Engineer: The surface to be covered is a mostly helical face of an anti-sigma factor antagonist from an Acidobacteriota bacterium, and the binder is a helical miniprotein of 94 residues.

Target: MLEIKKEQVEPDIVVLHLSGRIGMGRTAEDLESAIQDLIQQNVSKVIVDLADVQRVDSTGFGTLVTSSQKLKRLSGEMRVVGAHGVVEEIAHSSQIPRIVPFHATLADAVAAFHSA

Starting binder: SIKKLQKKIKKILRKYLEKVKNEPRLKEIIEEVLKLSPKEIDEFYKALVAGQVEALYLAVKAEEEGNEEKYKEMMKIAKTLAKFLKEYEEELAQ

Predicted structure:
């Protein structure tokens, strides 16, 4: 249902490549757990890659928002890349980018961490 | 039915209008939900998600300001909307 592949792109920046769906059941919980593991490893700059994610329901969007909050508490940040289709449409209509910055590409998100 | 669920949701959201009178964006989102006709199924969903996101945003800001009472109020609204959205998604899947 949801696969999470971790990729460290810089010593302090990790990308979570998601594939499938983020929503009810274990999928939102799996994403939360992946972020908690990074926090325990002292990683607080996280990019969530949605390029292979076809659906994010309301639980999934809530998880992105609350996980972004957790990272900000640690002087870090969550950034999102690869949102498309209905996921992108709902995210923008729901004003999620006000809370969780969205970028078109992984390179853009990494550059944004360098400029912050 | 989805129509009955919409009516239940609107009834509860009307109670929140007074509590969010000083939060213009969240108030505006709730008012938009209350104006939607029962046939506007997708618009209702998107507005509920917007409300959930705004309540979470306000909770984040309240926490940053050290305003624990506002944090608790906004989180309560966010959790209520999350529950309604779960119910709404279940109705859409039928």
């Amino acid at each position: 249902m949801l696969e999470i592949k971790k990729e460290q792109v810089e010593p302090d920046i990790v990308v979570l490549h998601l594939s499938g769906r983020i929503g009810m059941g274990r999928t939102a919980e799996d994403l939360e757990s992946a972020i908690q593991d990074l926090i325990q490893q002292n990683v607080s700059k996280v990019i969530v890659d949605l390029a292979d994610v076809q659906r994010v329901d309301s639980t999934g969007f809530g998880t992105l928002v609350t996980s972004s909050q957790k990272l900000k508490r640690l002087s870090g940040e969550m950034r999102v890349v690869g949102a498309h289709g209905v996921v992108e449409e709902i995210a923008h209509s729901s004003q999620i980018p006000r809370i969780v910055p969205f970028h078109a590409t992984l390179a853009d998100a990494v550059a944004a961490f360098h400029s912050a | 039915s989805i129509k009955k669920l919409q009516k239940k949701i609107k009834k509860i959201l009307r109670k929140y209008l007074e509590k969010v009178k000083n939060e213009p964006r969240l108030k505006e989102i709730i008012e938009e939900v209350l104006k939607l006709s029962p046939k506007e199924i997708d618009e209702f969903y998107k507005a509920l998600v917007a409300g959930q996101v705004e309540a979470l945003y306000l909770a984040v800001k309240a926490e940053e300001e050290g305003n624990e009472e506002k944090y608790k109020e906004m989180m309560k609204i966010a959790k209520t909307l999350a529950k309604f959205l779960k119910e709404y998604e279940e109705e859409l899947a039928q």

Analyst: The binder's third helix lies across that face, from the target's Ser58 over Val65 and Ile96 to Arg73 and Arg98, with help from its second and fourth helices. All structures and binding changes here are predictions, not measurements.

Engineer: Does mutating the binder's Arg25 to Gln and Leu85 to Val improve binding?

Analyst: No, predicted binding is much worse. Arg25 lies against the target's Arg98 despite their like charges, and Leu85 against its Ser58. Both replacements are shorter, but the variant cannot be placed reliably, so the cause is unclear.

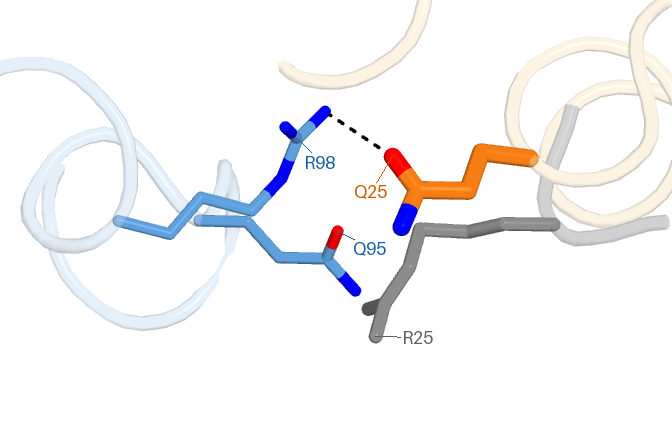
Arg25 to Gln near Gln95 and Arg98, with the old side chain gray, the new one orange and target residues blue. Here and below, any dashes link polar atoms that lie close in one sampled model; a bond that most other predictions lack is treated as absent in the text.

Engineer: Tighter or looser after Tyr45 to Ala and the binder's Glu89 to Arg?

Analyst: Much looser, by prediction, with no dependable binding geometry. Both original residues hydrogen-bond to the target's Ser58. Losing those bonds may outweigh any benefit of a positive charge near its Asp57.

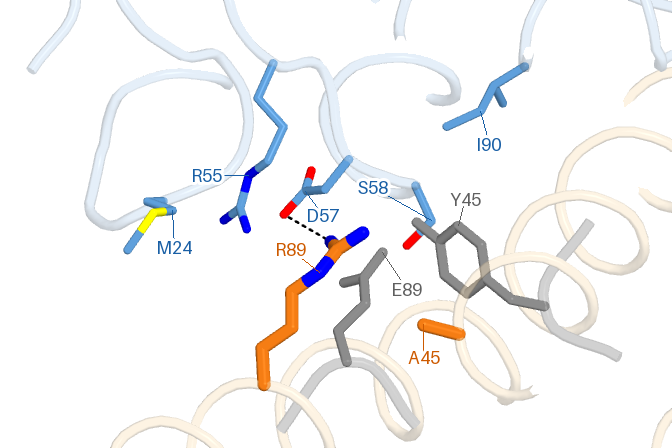
Tyr45 to Ala and Glu89 to Arg near the target's Asp57, Ser58 and Ile90.

Engineer: Would Ala47 to Lys with Ala50 to Gly make a stronger or weaker candidate?

Analyst: Far stronger in the model, and it becomes the current lead. Position 47 has no steady contact either way. Ala50 rests on the target's Ser94, whereas Gly only grazes it. The binder's Lys46 gains contact with the target's Ser93 and a backbone hydrogen bond to Ser94, and Val49 reaches the target's Phe61, although Tyr57 leaves its Arg98. Removing the methyl may let the helix settle closer, but neither mutation is tested alone.

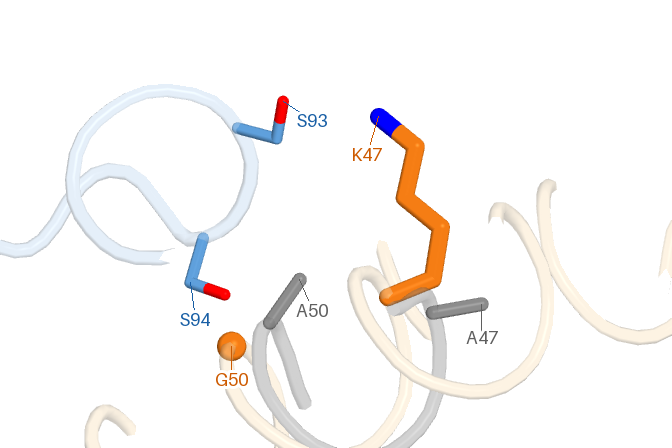
Ala47 to Lys and Ala50 to Gly, with the target's Ser93 and Ser94.

Engineer: Is Arg25 to Leu with Glu63 to Arg worse than the current lead?

Analyst: Yes, it is predicted to be far worse, and its placement is uncertain. Leu removes a like charge beside the target's Arg98, but Arg63 adds one near its Arg73, which Glu63 brushes. Repulsion there is a possible cause.

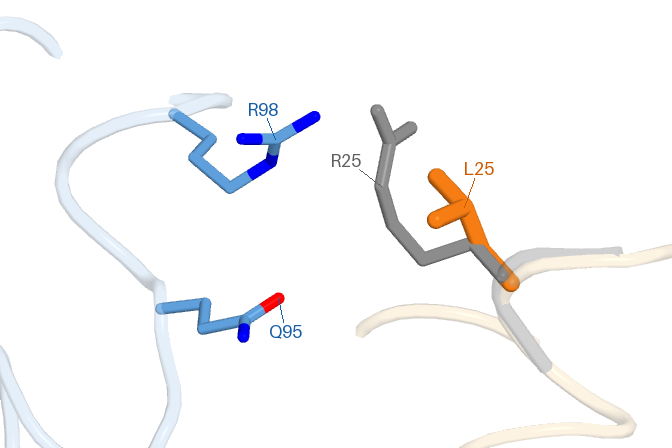
Arg25 to Leu near the target's Gln95 and Arg98, with the variant laid onto the earlier pose.

Engineer: What is the verdict on Tyr45 to Phe with Glu64 to Lys: tighter, looser or the same?

Analyst: Much looser, as computed, without a trustworthy complex. Tyr45 touches the target's Ile90 and hydrogen-bonds to its Ser58 backbone, while Glu64 forms a salt bridge with its Arg73. Phe lacks the hydroxyl and Lys reverses the charge, so either could be responsible.

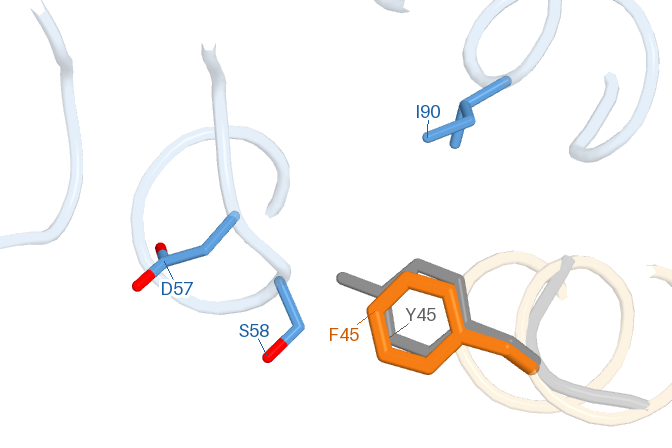
Tyr45 to Phe near the target's Ser58 and Ile90, with the variant overlaid on the earlier pose.

Engineer: Do Gln52 to Ser and Lys61 to Gln improve binding?

Analyst: No, the prediction is much worse. Gln52 skims the target's Ser58 and Gly62, which Ser no longer reaches, and position 61 stays at the fringe of its Gln69. Val49 also loses the target's Phe61. These small changes don't fully explain the drop.

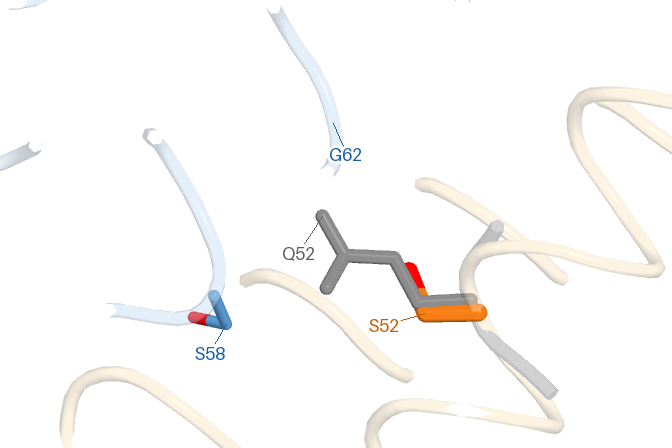
Gln52 to Ser near the target's Ser58 and Gly62.

Engineer: Tighter or looser after Glu54 to Trp?

Analyst: Much looser in the model. Glu54 only brushes the target's Ile99, whereas Trp lies against Gln95, Arg98 and Ile99 and hydrogen-bonds to the Ser94 backbone. The binder's Val49 shifts from the target's Ser94 to Ile90. The added contacts don't explain the loss, though removing an acid near Arg98 might.

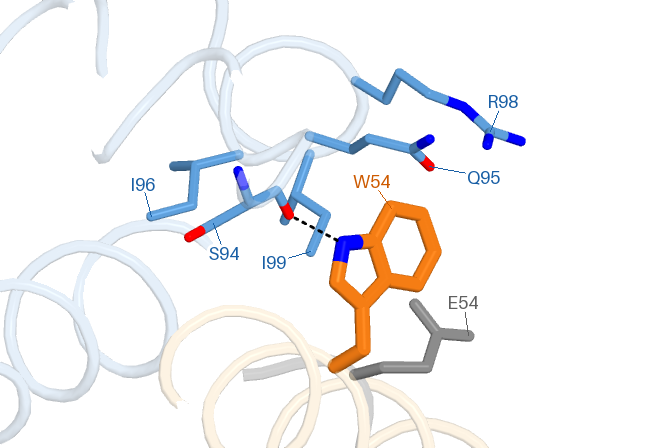
Glu54 to Trp among the target's Ser94, Gln95, Arg98 and Ile99.

Engineer: Is Arg25 to Glu with Lys46 to Arg a stronger or weaker candidate?

Analyst: Far weaker, the prediction suggests, with no reliable fit. Glu could complement the target's Arg98. But Lys46 forms a salt bridge with the target's Glu89 and fits against Ile90 and Ser93, where Arg's broader tip may be awkward. The two effects can't be separated.

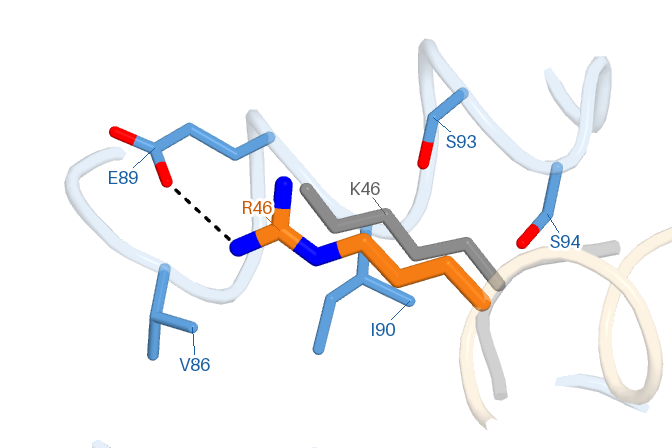
Lys46 to Arg near the target's Glu89, Ile90, Ser93 and Ser94.

Engineer: Is Arg25 to Lys alone worse than the current lead?

Analyst: Yes, it is predicted to be worse. Lys keeps both the contact and the like charge at the target's Arg98, so the contacts offer no clear explanation.

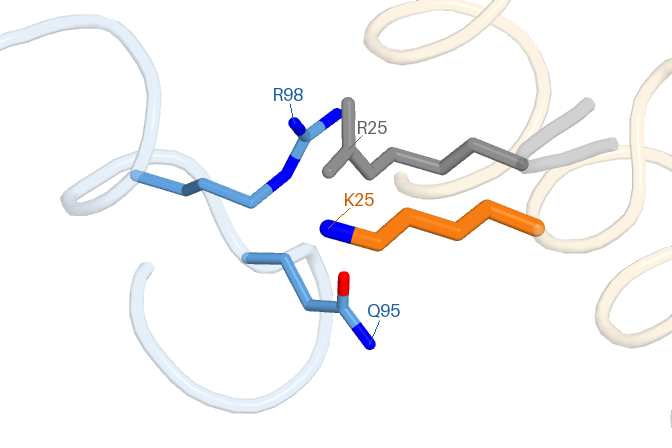
Arg25 to Lys near the target's Gln95 and Arg98.

Engineer: And the verdict on Arg25 to Ile with Asp42 to Phe?

Analyst: Tighter, by prediction, and both carry forward. Ile stays against the target's Arg98 without the like charge. Asp42 has no steady partner, whereas Phe covers the target's Val86 and Ile90, nonpolar side chains that suit an aromatic ring. Either mutation could account for the gain.

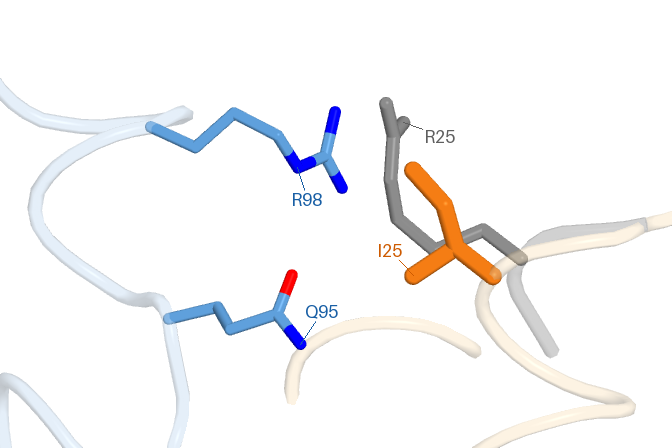
Arg25 to Ile beside the target's Gln95 and Arg98.

Engineer: Does Val60 to Ser improve binding?

Analyst: Yes, the model favors it, making it the current lead. Val merely rests against the target's Gln69. Ser keeps that contact, hydrogen-bonds to Gln69 and Arg73, and bonds to Arg73 through its backbone too. A small hydroxyl appears to suit this polar edge, even though the binder's Glu64 loses its salt bridge to Arg73.

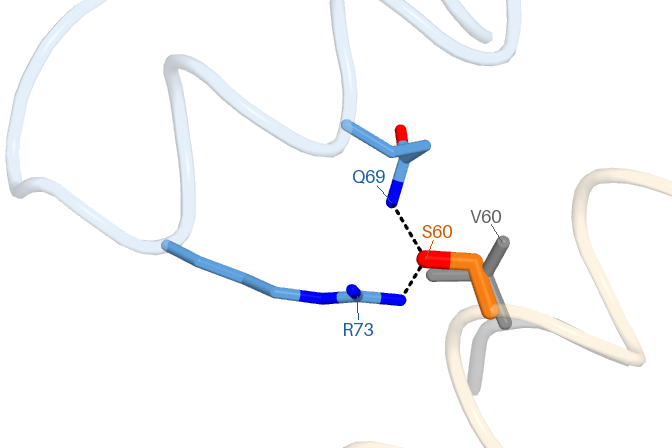
Val60 to Ser beside the target's Gln69 and Arg73.

Engineer: Tighter or looser after Gly50 to Ala and Ser60 to Pro?

Analyst: Much looser, as modelled. Ala presses on the target's Ser94 again, while Pro loses the hydrogen bonds to its Gln69 and Arg73 and may distort the helix. The binder's Gln52 also loses a hydrogen bond to the target's Ser58, and Val53 its contact with Phe61.

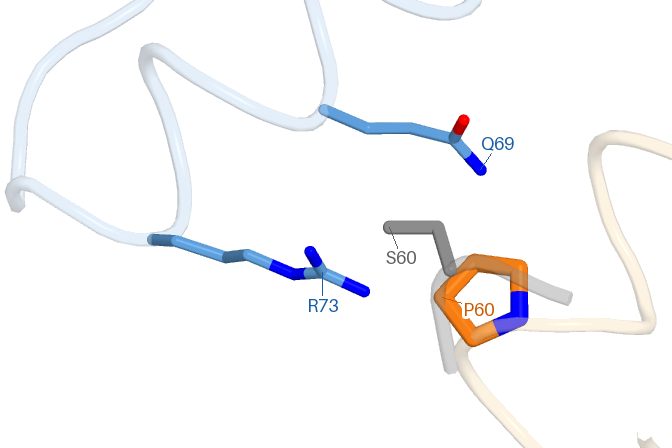
Ser60 to Pro beside the target's Gln69 and Arg73.

Engineer: Would Tyr57 to His with the binder's Glu89 to Lys be stronger or weaker?

Analyst: Far weaker, by prediction. Tyr57 spans the target's Gln69 and Ile99, but His reaches only Ile99. Lys89 gains a salt bridge with the target's Asp57 and gives up the hydrogen bonds to Ser58, as does Gln52. The new charge pair apparently cannot cover those losses.

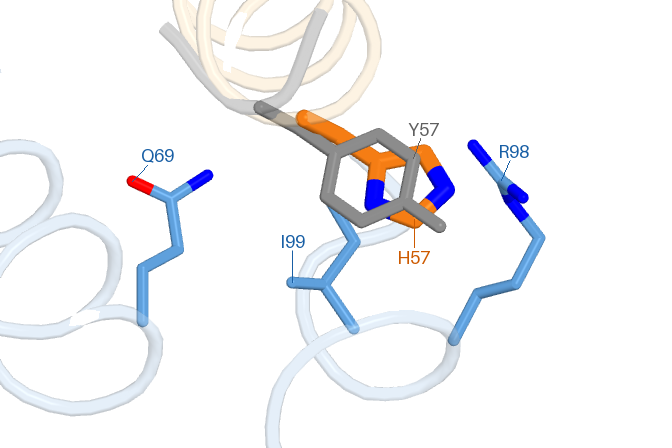
Tyr57 to His near the target's Gln69, Arg98 and Ile99.

Engineer: Is Leu56 to Tyr with Ser60 to Gln worse than the current lead?

Analyst: Yes, far worse in the model. Leu56 fits against the target's Gly62 and Thr66, while Tyr keeps only Thr66. Gln60 still bonds to the target's Gln69 but loses Arg73. Contacts with its Phe61, Ser93 and Arg98 also go, suggesting that the extra bulk unseats the helix.

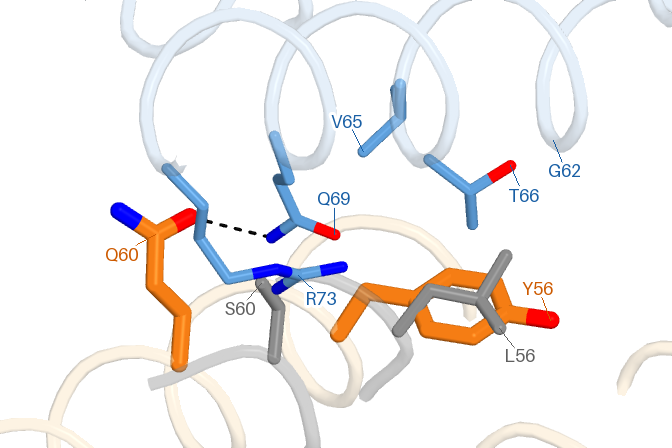
Leu56 to Tyr and Ser60 to Gln near the target's Gly62, Thr66, Gln69 and Arg73.

Engineer: Your verdict on Ile25 to Lys with Gln52 to His?

Analyst: Predicted binding is about the same, so the current lead stays. Lys brings back the like charge near the target's Arg98 but hydrogen-bonds to its Gln95. His loses the bond to the target's Ser58 backbone. The effects may cancel, or each may be small.

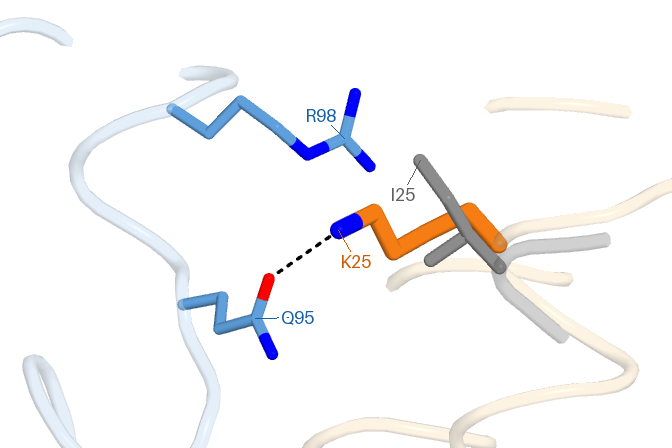
Ile25 to Lys near the target's Gln95 and Arg98.

Engineer: Do Lys61 to Thr and Lys86 to Leu improve binding?

Analyst: No, predicted binding is worse. Position 61 loses a glancing contact with the target's Gln69, and position 86 just skims its Thr59 either way. The cost may be indirect, since Gln52 loses its bond to the target's Ser58.

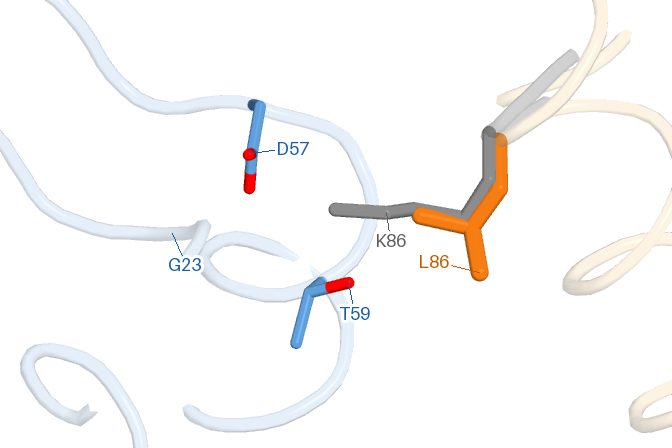
Lys86 to Leu near the target's Asp57 and Thr59.

Engineer: Tighter or looser after Glu64 to Lys alone?

Analyst: Neither, really, in the prediction. Glu64 now only grazes the target's Arg73, and Lys makes no steady contact. That casts suspicion on Tyr45 to Phe in the earlier pair, although Glu64 has a salt bridge to lose in that design.

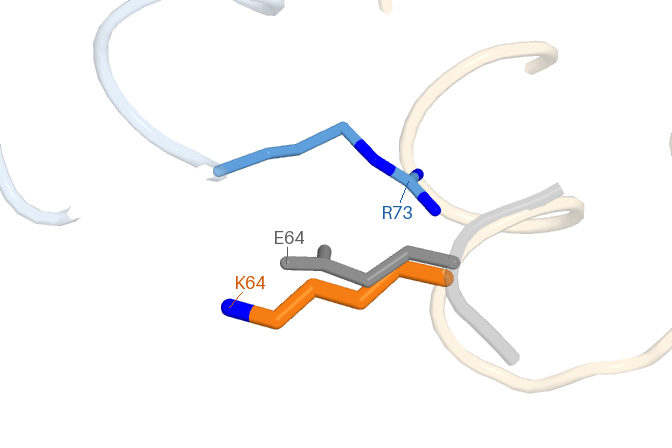
Glu64 to Lys near the target's Arg73.

Engineer: Is Val49 to Trp with Gln52 to Glu a stronger or weaker candidate?

Analyst: Far weaker, as computed, and no convincing complex emerges. Val49 nestles among the target's Phe61, Ile90 and Ser94, where Trp may be too large. Glu also lacks the amide with which Gln52 can donate a hydrogen bond to the target's Ser58 backbone.

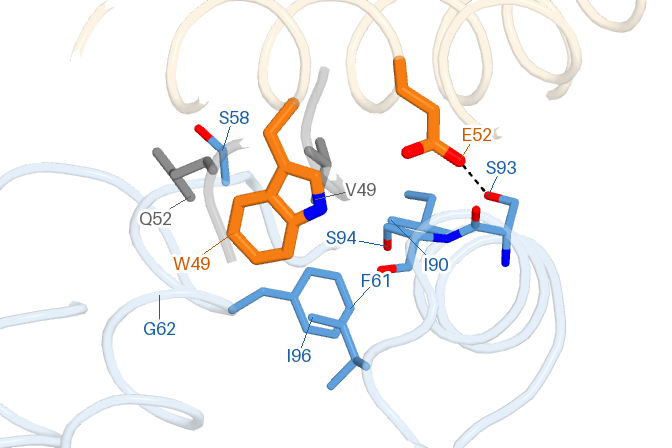
Val49 to Trp and Gln52 to Glu near the target's Ser58, Phe61, Ile90 and Ser94.

Engineer: Is Glu54 to Arg with the binder's Glu89 to Asn worse than the current lead?

Analyst: Yes, it is predicted to be far worse, with an unsettled pose. Arg puts a like charge where Glu54 pairs with the target's Arg98, and the shorter Asn may not reach its Ser58. Either could matter.

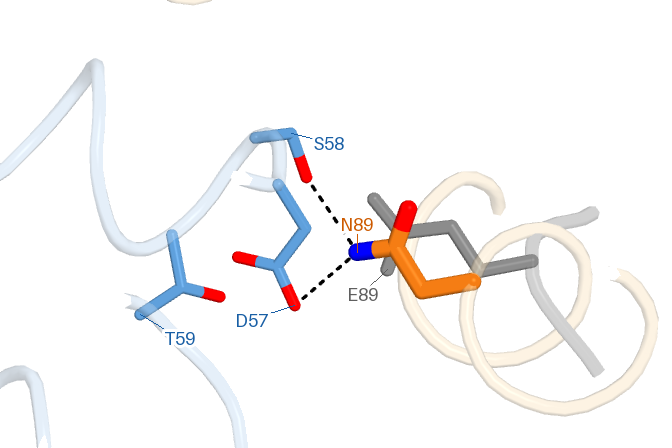
The binder's Glu89 to Asn near the target's Asp57, Ser58 and Thr59.

Engineer: Which design comes out best overall?

Analyst: The one carrying Arg25 to Ile, Asp42 to Phe, Ala47 to Lys, Ala50 to Gly and Val60 to Ser. It is predicted to bind far better than the start, with a confidently modelled interface.

Final binder: SIKKLQKKIKKILRKYLEKVKNEPILKEIIEEVLKLSPKEIFEFYKKLVGGQVEALYLASKAEEEGNEEKYKEMMKIAKTLAKFLKEYEEELAQ

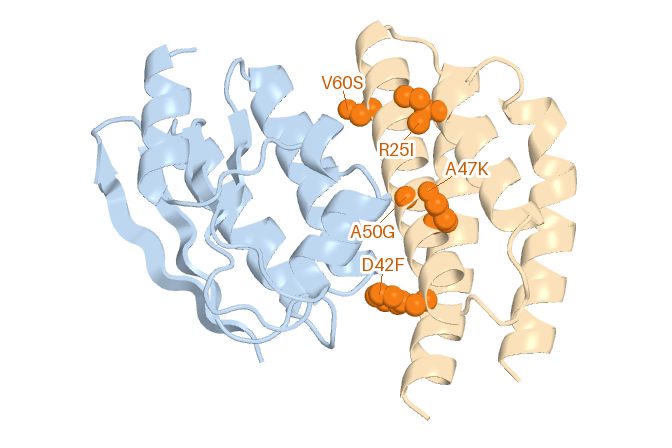
The final complex, with the target pale blue, the binder pale orange and side chains that differ from the start as orange spheres.

Engineer: So what does this target want from a binder?

Analyst: The predictions favor a close-fitting helix with a nonpolar middle: the binder's Val49 and Val53 against the target's Phe61, Leu56 over Gly62 and Thr66, and Tyr57 on Ile99. The best design also has Gly50 opposite the target's Ser94 and Phe42 over Val86 and Ile90, though each arrives with another mutation.

Around the rim, they favor matched polar groups. The clearest case is the binder's Ser60, bonding to the target's Gln69 and Arg73. The binder's Lys46, Glu54 and Glu63 pair with the target's Glu89, Arg98 and Arg73, respectively, while its Gln52 and Glu89 hydrogen-bond to the target's Ser58.

They disfavor Trp at binder position 54 and, on the less certain evidence of paired mutations, bulk at 49 or 56, Pro or Gln at 60, positive charge at 54 or 63, and replacing the binder's Tyr45 or Glu89.